A tyrosine on one helix of the target, a DUF721 domain-containing protein from Dissulfuribacter thermophilus, marks a site lined with greasy side chains and edged with arginines. A 67-residue minibinder lays two helices against it. All structures are computed, and every effect reported comes from a model's assessment of the interface, not from measurement.

Target: MTERRPGWSRNFSQAIIWKKWSEVVGEPVSHNAWPERIVGTELLIVRVSDAVWMQQLFLERFKILQQLNSHLPPEAKLKEIRFIQGDVKELKARSKDKRDSYRPNYDNVPEELKERAKVLVSGVRDPELRQRLERVYLAYKLRMLKLNQAKYS

Starting binder: MFDDWERDFEEAKKLLKEIIKKAKKLEKEGKKGDKEARKEAKRLLKEAKFVKSFLKSMYEELKKLEQ

Swaps are always in the binder. Each variant is built on and compared with the template, the best design so far.

## Positions 8 and 66

The swaps are D to N at position 8 and E to D at position 66. D8 forms salt bridges with target R132 and R135, while E66 has no steady partner. What is the expected affinity change?

None to speak of, so the template stays. In a shifted pose, N8 still lies against both arginines and hydrogen-bonds to R132, and D66 pairs with target R143. The new bonds may offset the lost salt bridges.

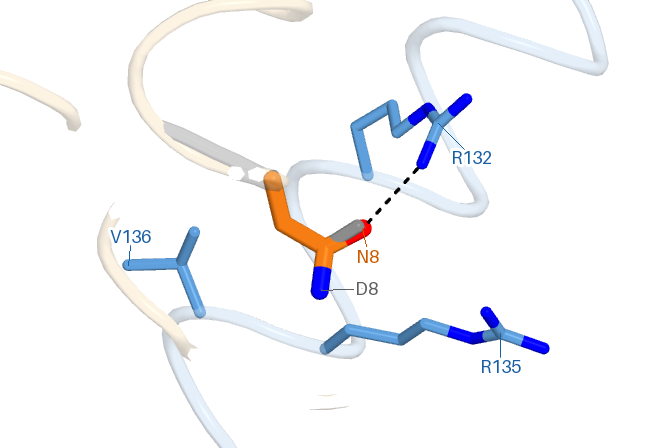
D to N at position 8 near target R132, R135 and V136, with the old side chain gray, the new one orange and target residues blue. Here and below, any dashes link polar atoms that lie close in one sampled model; the text counts only contacts that most of the models share.

## Positions 2 and 62

This variant has F to H at position 2 and L to E at position 62. Loop residue F2 makes no lasting contact, and L62 packs against target Y140. Does binding strengthen?

No, it is predicted to weaken. H2 is also free, while E62 leaves Y140 for a salt bridge with target R143 as the pose moves. A charge pair is probably a poor substitute for leucine against an aromatic ring.

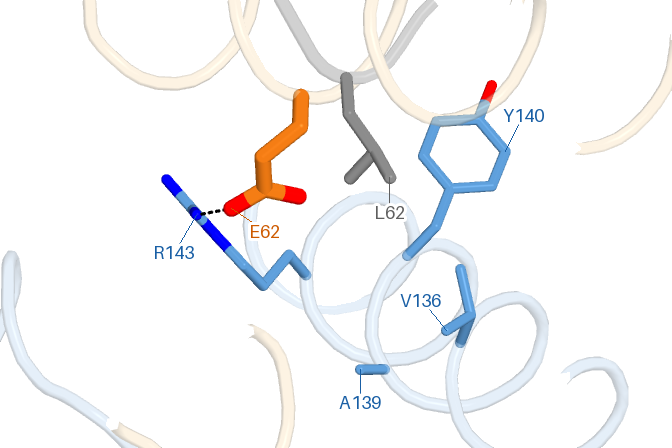
L to E at position 62, with target V136, A139, Y140 and R143.

## Positions 2 and 14

Take F to V at position 2 and K to M at position 14, neither of which steadily touches the target. Should we expect the binder to improve?

No, expect no meaningful change. The pose shifts, but V2 and M14 find no partners either, which likely explains the indifference. The template is unchanged.

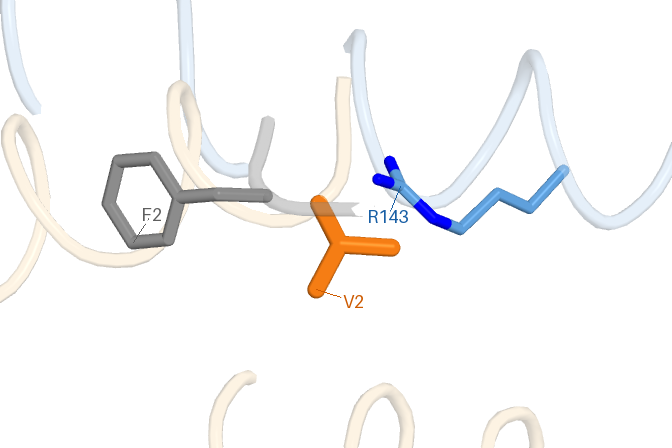
F to V at position 2, with target R143.

## Positions 10 and 51

Here we have E to V at position 10 and V to F at position 51. E10 is off the interface, and V51 rests on target L129 and L133. Does the variant hold on as well as before?

No, its predicted hold is far weaker. V10 stays clear, but F51 reaches target L120, V121, V124 and L133. Binder F50 and F54 lose their valine partners, and E47 loses its backbone hydrogen bond. The bulky ring seems to displace its neighbours.

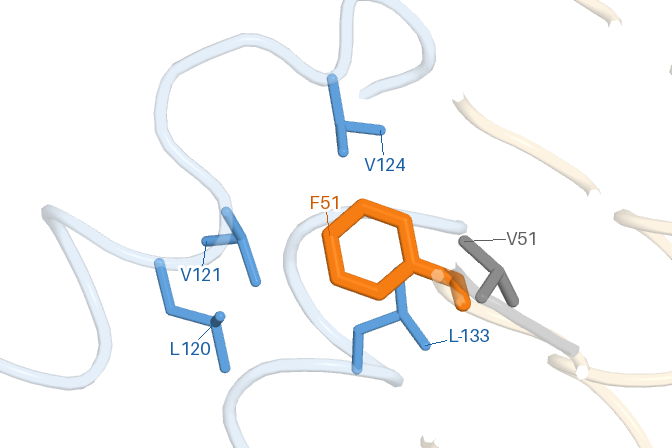
V to F at position 51, with target L120, V121, V124 and L133.

## Positions 40 and 62

Consider E to K at position 40 and L to A at position 62. E40 pairs with target R125, and L62 lies on target Y140. Gain, loss or no change?

A large predicted loss. The binder shifts, K40 has no partner, and A62 only grazes Y140. Either the reversed charge or the shortened side chain could be responsible.

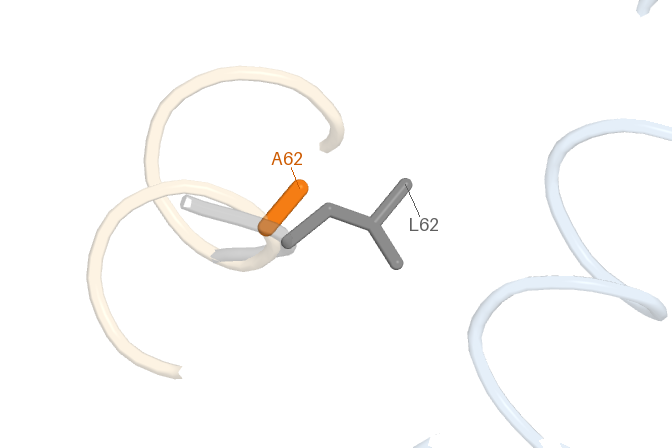
L to A at position 62, with no target residue near enough to draw.

## Positions 47 and 65

The swaps are E to D at position 47 and L to A at position 65. E47 touches target V124 and binds both the side chain and backbone of R125. L65 lies against target Y140, R143 and M144. Is the pair favourable or unfavourable for binding?

Favourable in the model, and this variant becomes the template. D47 gives up the salt bridge but hydrogen-bonds to the backbone of both R125 and D126. A65 keeps only M144, and in the new pose binder W5 settles against target V136, Y140 and R143. The shorter acid may fit the loop better, and alanine may make room for the tryptophan, but their shares cannot be separated.

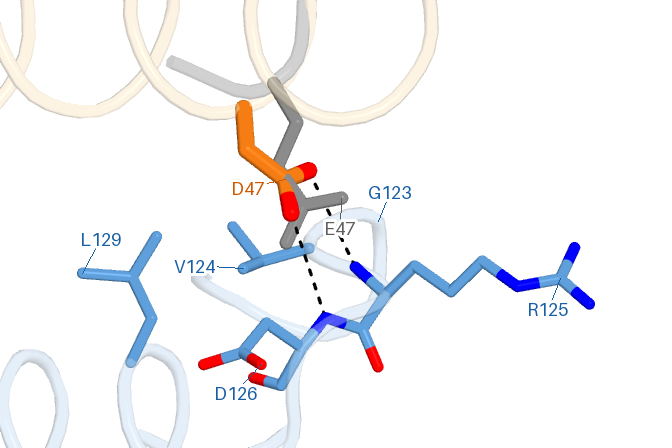
E to D at position 47, with target G123, V124, R125, D126 and L129.

## Positions 50 and 61

Now take F to M at position 50 and E to L at position 61. F50 covers target V124 and L133, and E61 leans on target Y140. How should affinity change?

A large decrease is expected. M50 keeps only V124. L61 still meets Y140, but the pose moves and binder W5 loses V136 and Y140. Flexible methionine may fill the patch less well than a flat ring, though the leucine could also contribute.

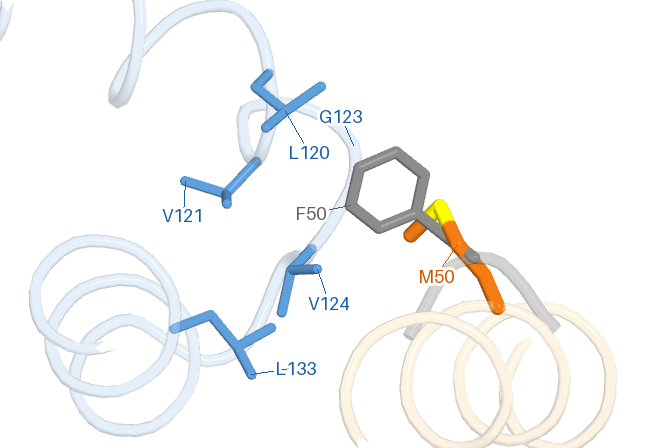
F to M at position 50, with target L120, V121, G123, V124 and L133.

## Positions 6 and 19

This variant carries E to K at position 6 and I to E at position 19. E6 forms a salt bridge with target R143, and I19 touches target L129. Do these swaps strengthen binding?

No, modelled binding gets much weaker. K6 has no partner, E19 hardly reaches L129, and binder W5 again slips off V136 and Y140. Lysine near an arginine and an acid beside a leucine are both plausible causes.

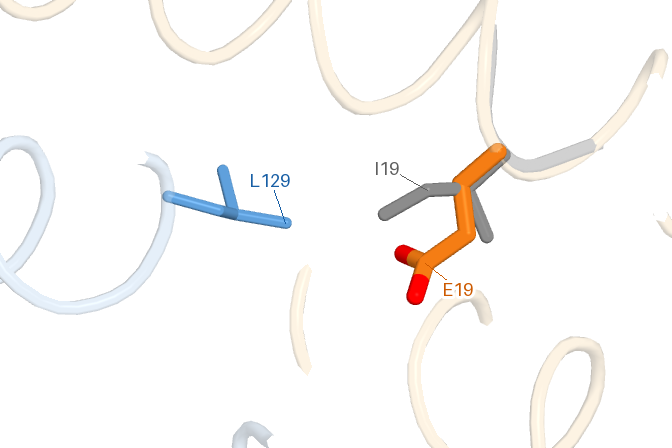
I to E at position 19, with target L129.

## Positions 58 and 62

M58 spans target V136, Y137 and Y140, while L62 meets Y140, R143 and M144. If we introduce M to E at position 58 and L to F at position 62, should the binder improve?

No, expect a steep decline. The model cannot place this variant confidently, so its contacts are unknown. Burying a charge at 58 would be costly, and a ring at 62 might crowd the tyrosine.

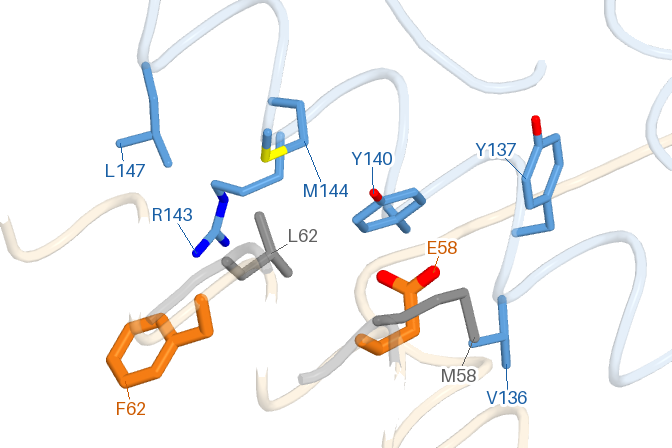
M to E at position 58 and L to F at position 62, laid onto the earlier pose with target V136, Y137, Y140, R143, M144 and L147.

## Positions 50 and 51

The swaps are F to L at position 50 and V to M at position 51. F50 sits on target V124 and L133, and V51 on L129 and L133. Is the target held as well as before?

No, less well by prediction. L50 trades L133 for G123, M51 extends to R132, and binder F54 comes away from target V121 and Y137. Shrinking one residue while enlarging its neighbour appears to unseat this part of the helix.

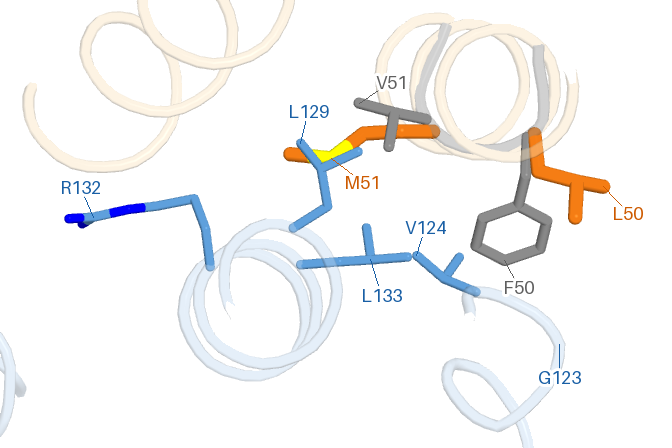
F to L at position 50 and V to M at position 51, with target G123, V124, L129, R132 and L133.

## Positions 12 and 66

Consider A to H at position 12 and E to R at position 66. A12 just brushes target R132 and V136, and E66 touches target L147. Is this a gain, a loss or neither?

A large computed loss, with no reliable pose to explain it. Histidine may not fit where alanine does, or arginine may be repelled by the target's nearby positive charges.

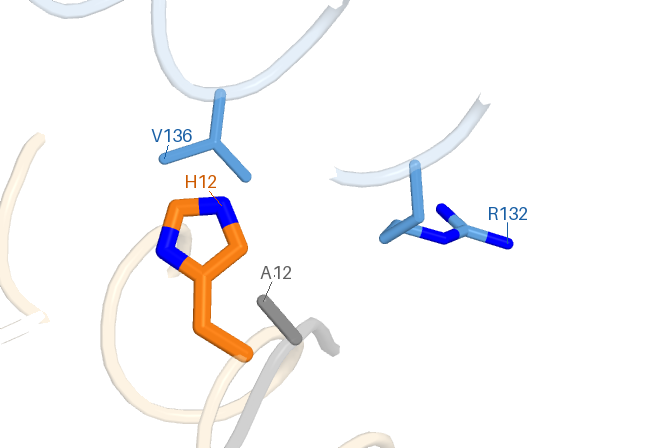
A to H at position 12, laid onto the earlier pose with target R132 and V136.

## Positions 19 and 43

Here we have I to M at position 19 and R to E at position 43. I19 contacts target L129, and R43 sits against the like-charged target R125. Are the swaps favourable or unfavourable?

Neither; the prediction looks neutral, and the template stays. M19 keeps L129 and E43 still lies against R125, which now pairs with binder E40 and D47. However, binder D47, F50 and V51 each lose some packing, perhaps cancelling the better charge match.

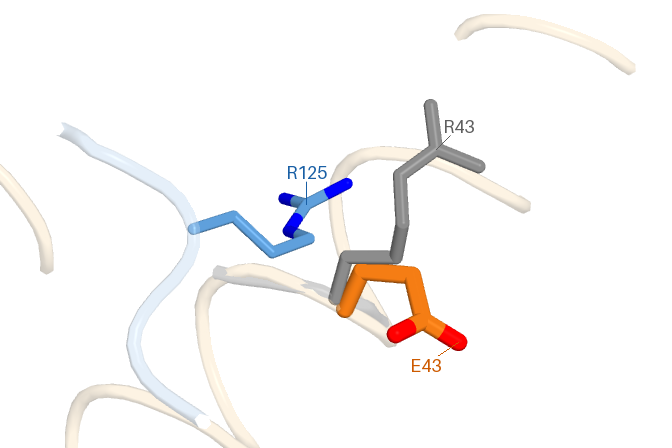
R to E at position 43, with target R125.

## Positions 5 and 8

Take W to I at position 5 and D to E at position 8. W5 lies across target V136, A139, Y140 and R143. D8 hydrogen-bonds to target Y106 and touches V136. What change in affinity is expected?

A large decrease. I5 loses V136, while E8 trades Y106 for salt bridges with target R132 and R135. Isoleucine probably cannot replace the broad face of tryptophan, though this pair alone does not settle the cause.

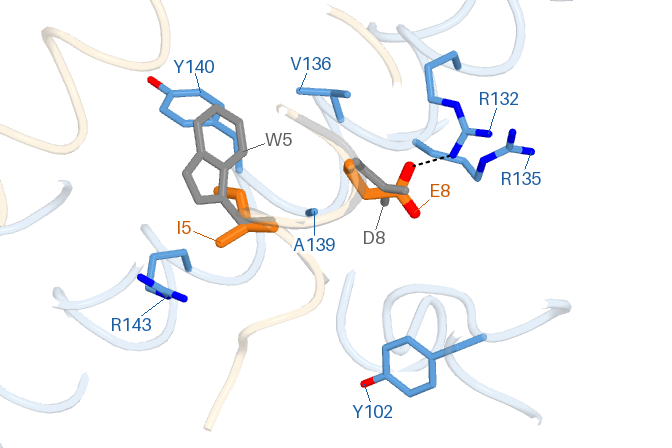
W to I at position 5 and D to E at position 8, with target Y102, R132, R135, V136, A139, Y140 and R143.

## Positions 47 and 58

This variant has D to T at position 47 and M to Q at position 58. D47 grips the backbone of target R125 and D126, and M58 covers target V136, Y137 and Y140. Does it bind more strongly?

No, far more weakly in the model. The pose shifts, T47 makes neither backbone bond, and Q58 loses Y140. Threonine lacks the carboxylate and glutamine is polar for so greasy a spot, so both may hurt.

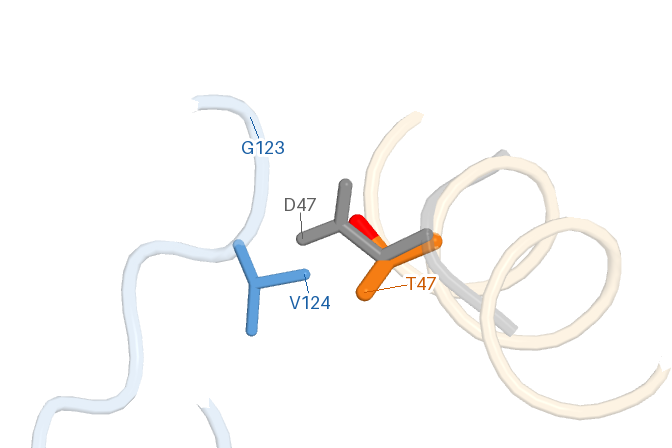
D to T at position 47, with target G123 and V124.

## Positions 11 and 51

E11 forms a salt bridge with target R132, and V51 packs against target L129 and L133. With E to K at position 11 and V to A at position 51, should we expect improvement?

Yes, improvement is expected, and this becomes the template. A51 keeps both leucines, binder L55 gains L133, and binder D3 pairs with target R135. Alanine may let the helix sit closer, consistent with the declines when 51 was enlarged. K11 lies against R132 despite the like charge, so its contacts do not explain the gain, and neither swap is tested alone.

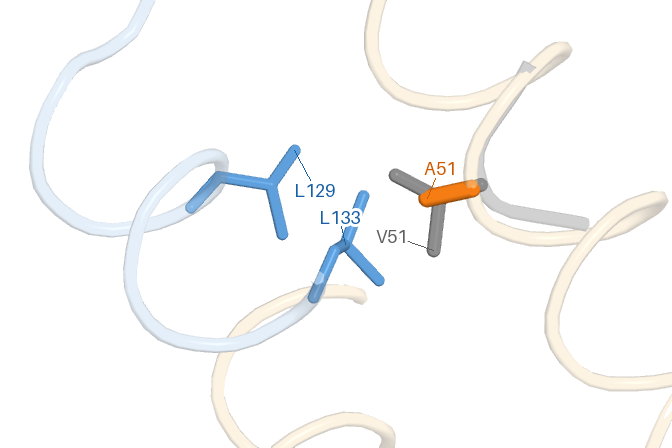
V to A at position 51, with target L129 and L133.

## Positions 2 and 8

The swaps are F to Y at position 2 and D to E at position 8. F2 has no steady contact, while D8 bonds to target Y106 and R135. Does the variant hold on as well as before?

Yes, about as well by prediction, so the template stands. Y2 skims Y106. E8 gives up Y106 and pairs with both R132 and R135, while binder D3 loses R135, apparently an even exchange. This suggests that losing W5 caused the earlier decline involving E8, although the template differs.

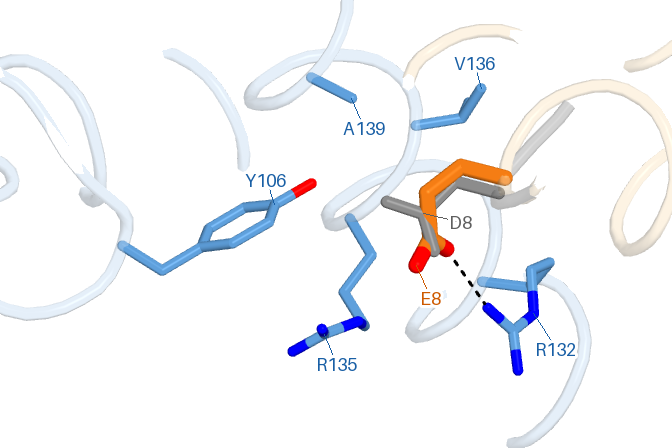
D to E at position 8, with target Y106, R132, R135, V136 and A139.

## What the target wants

The best design has a confidently modelled interface and is predicted to bind better than the start. It carries E to K at position 11, E to D at position 47, V to A at position 51 and L to A at position 65.

Final binder: MFDDWERDFEKAKKLLKEIIKKAKKLEKEGKKGDKEARKEAKRLLKDAKFAKSFLKSMYEELKKAEQ

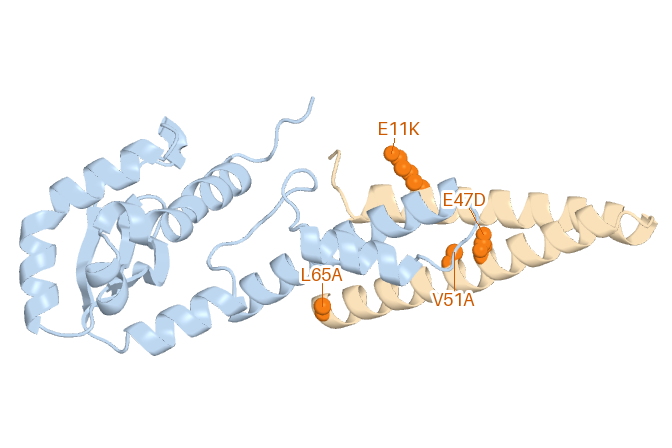
The final complex, with the target pale blue, the binder pale orange and side chains that differ from the start as orange spheres.

Since all swaps came in pairs, the lessons for single positions are inferences. The predictions favour a hydrophobic core, with binder W5, M58 and L62 around target Y140, and binder F50 and F54 over target V121 and L133. They favour small residues at 12, 51 and 65, a nonpolar one at 19, and aspartate at 47 to bond with the backbone of target R125 and D126.

At the rim, acids at binder positions 3, 6 and 8 meet target R135 and R143, but extra salt bridges bring no dependable predicted gain. Positions 2, 8, 14 and 43 look tolerant. The predictions argue against bulk at 51, polar residues at 58, replacing W5, F50 or L62, and trading close packing for a charge pair.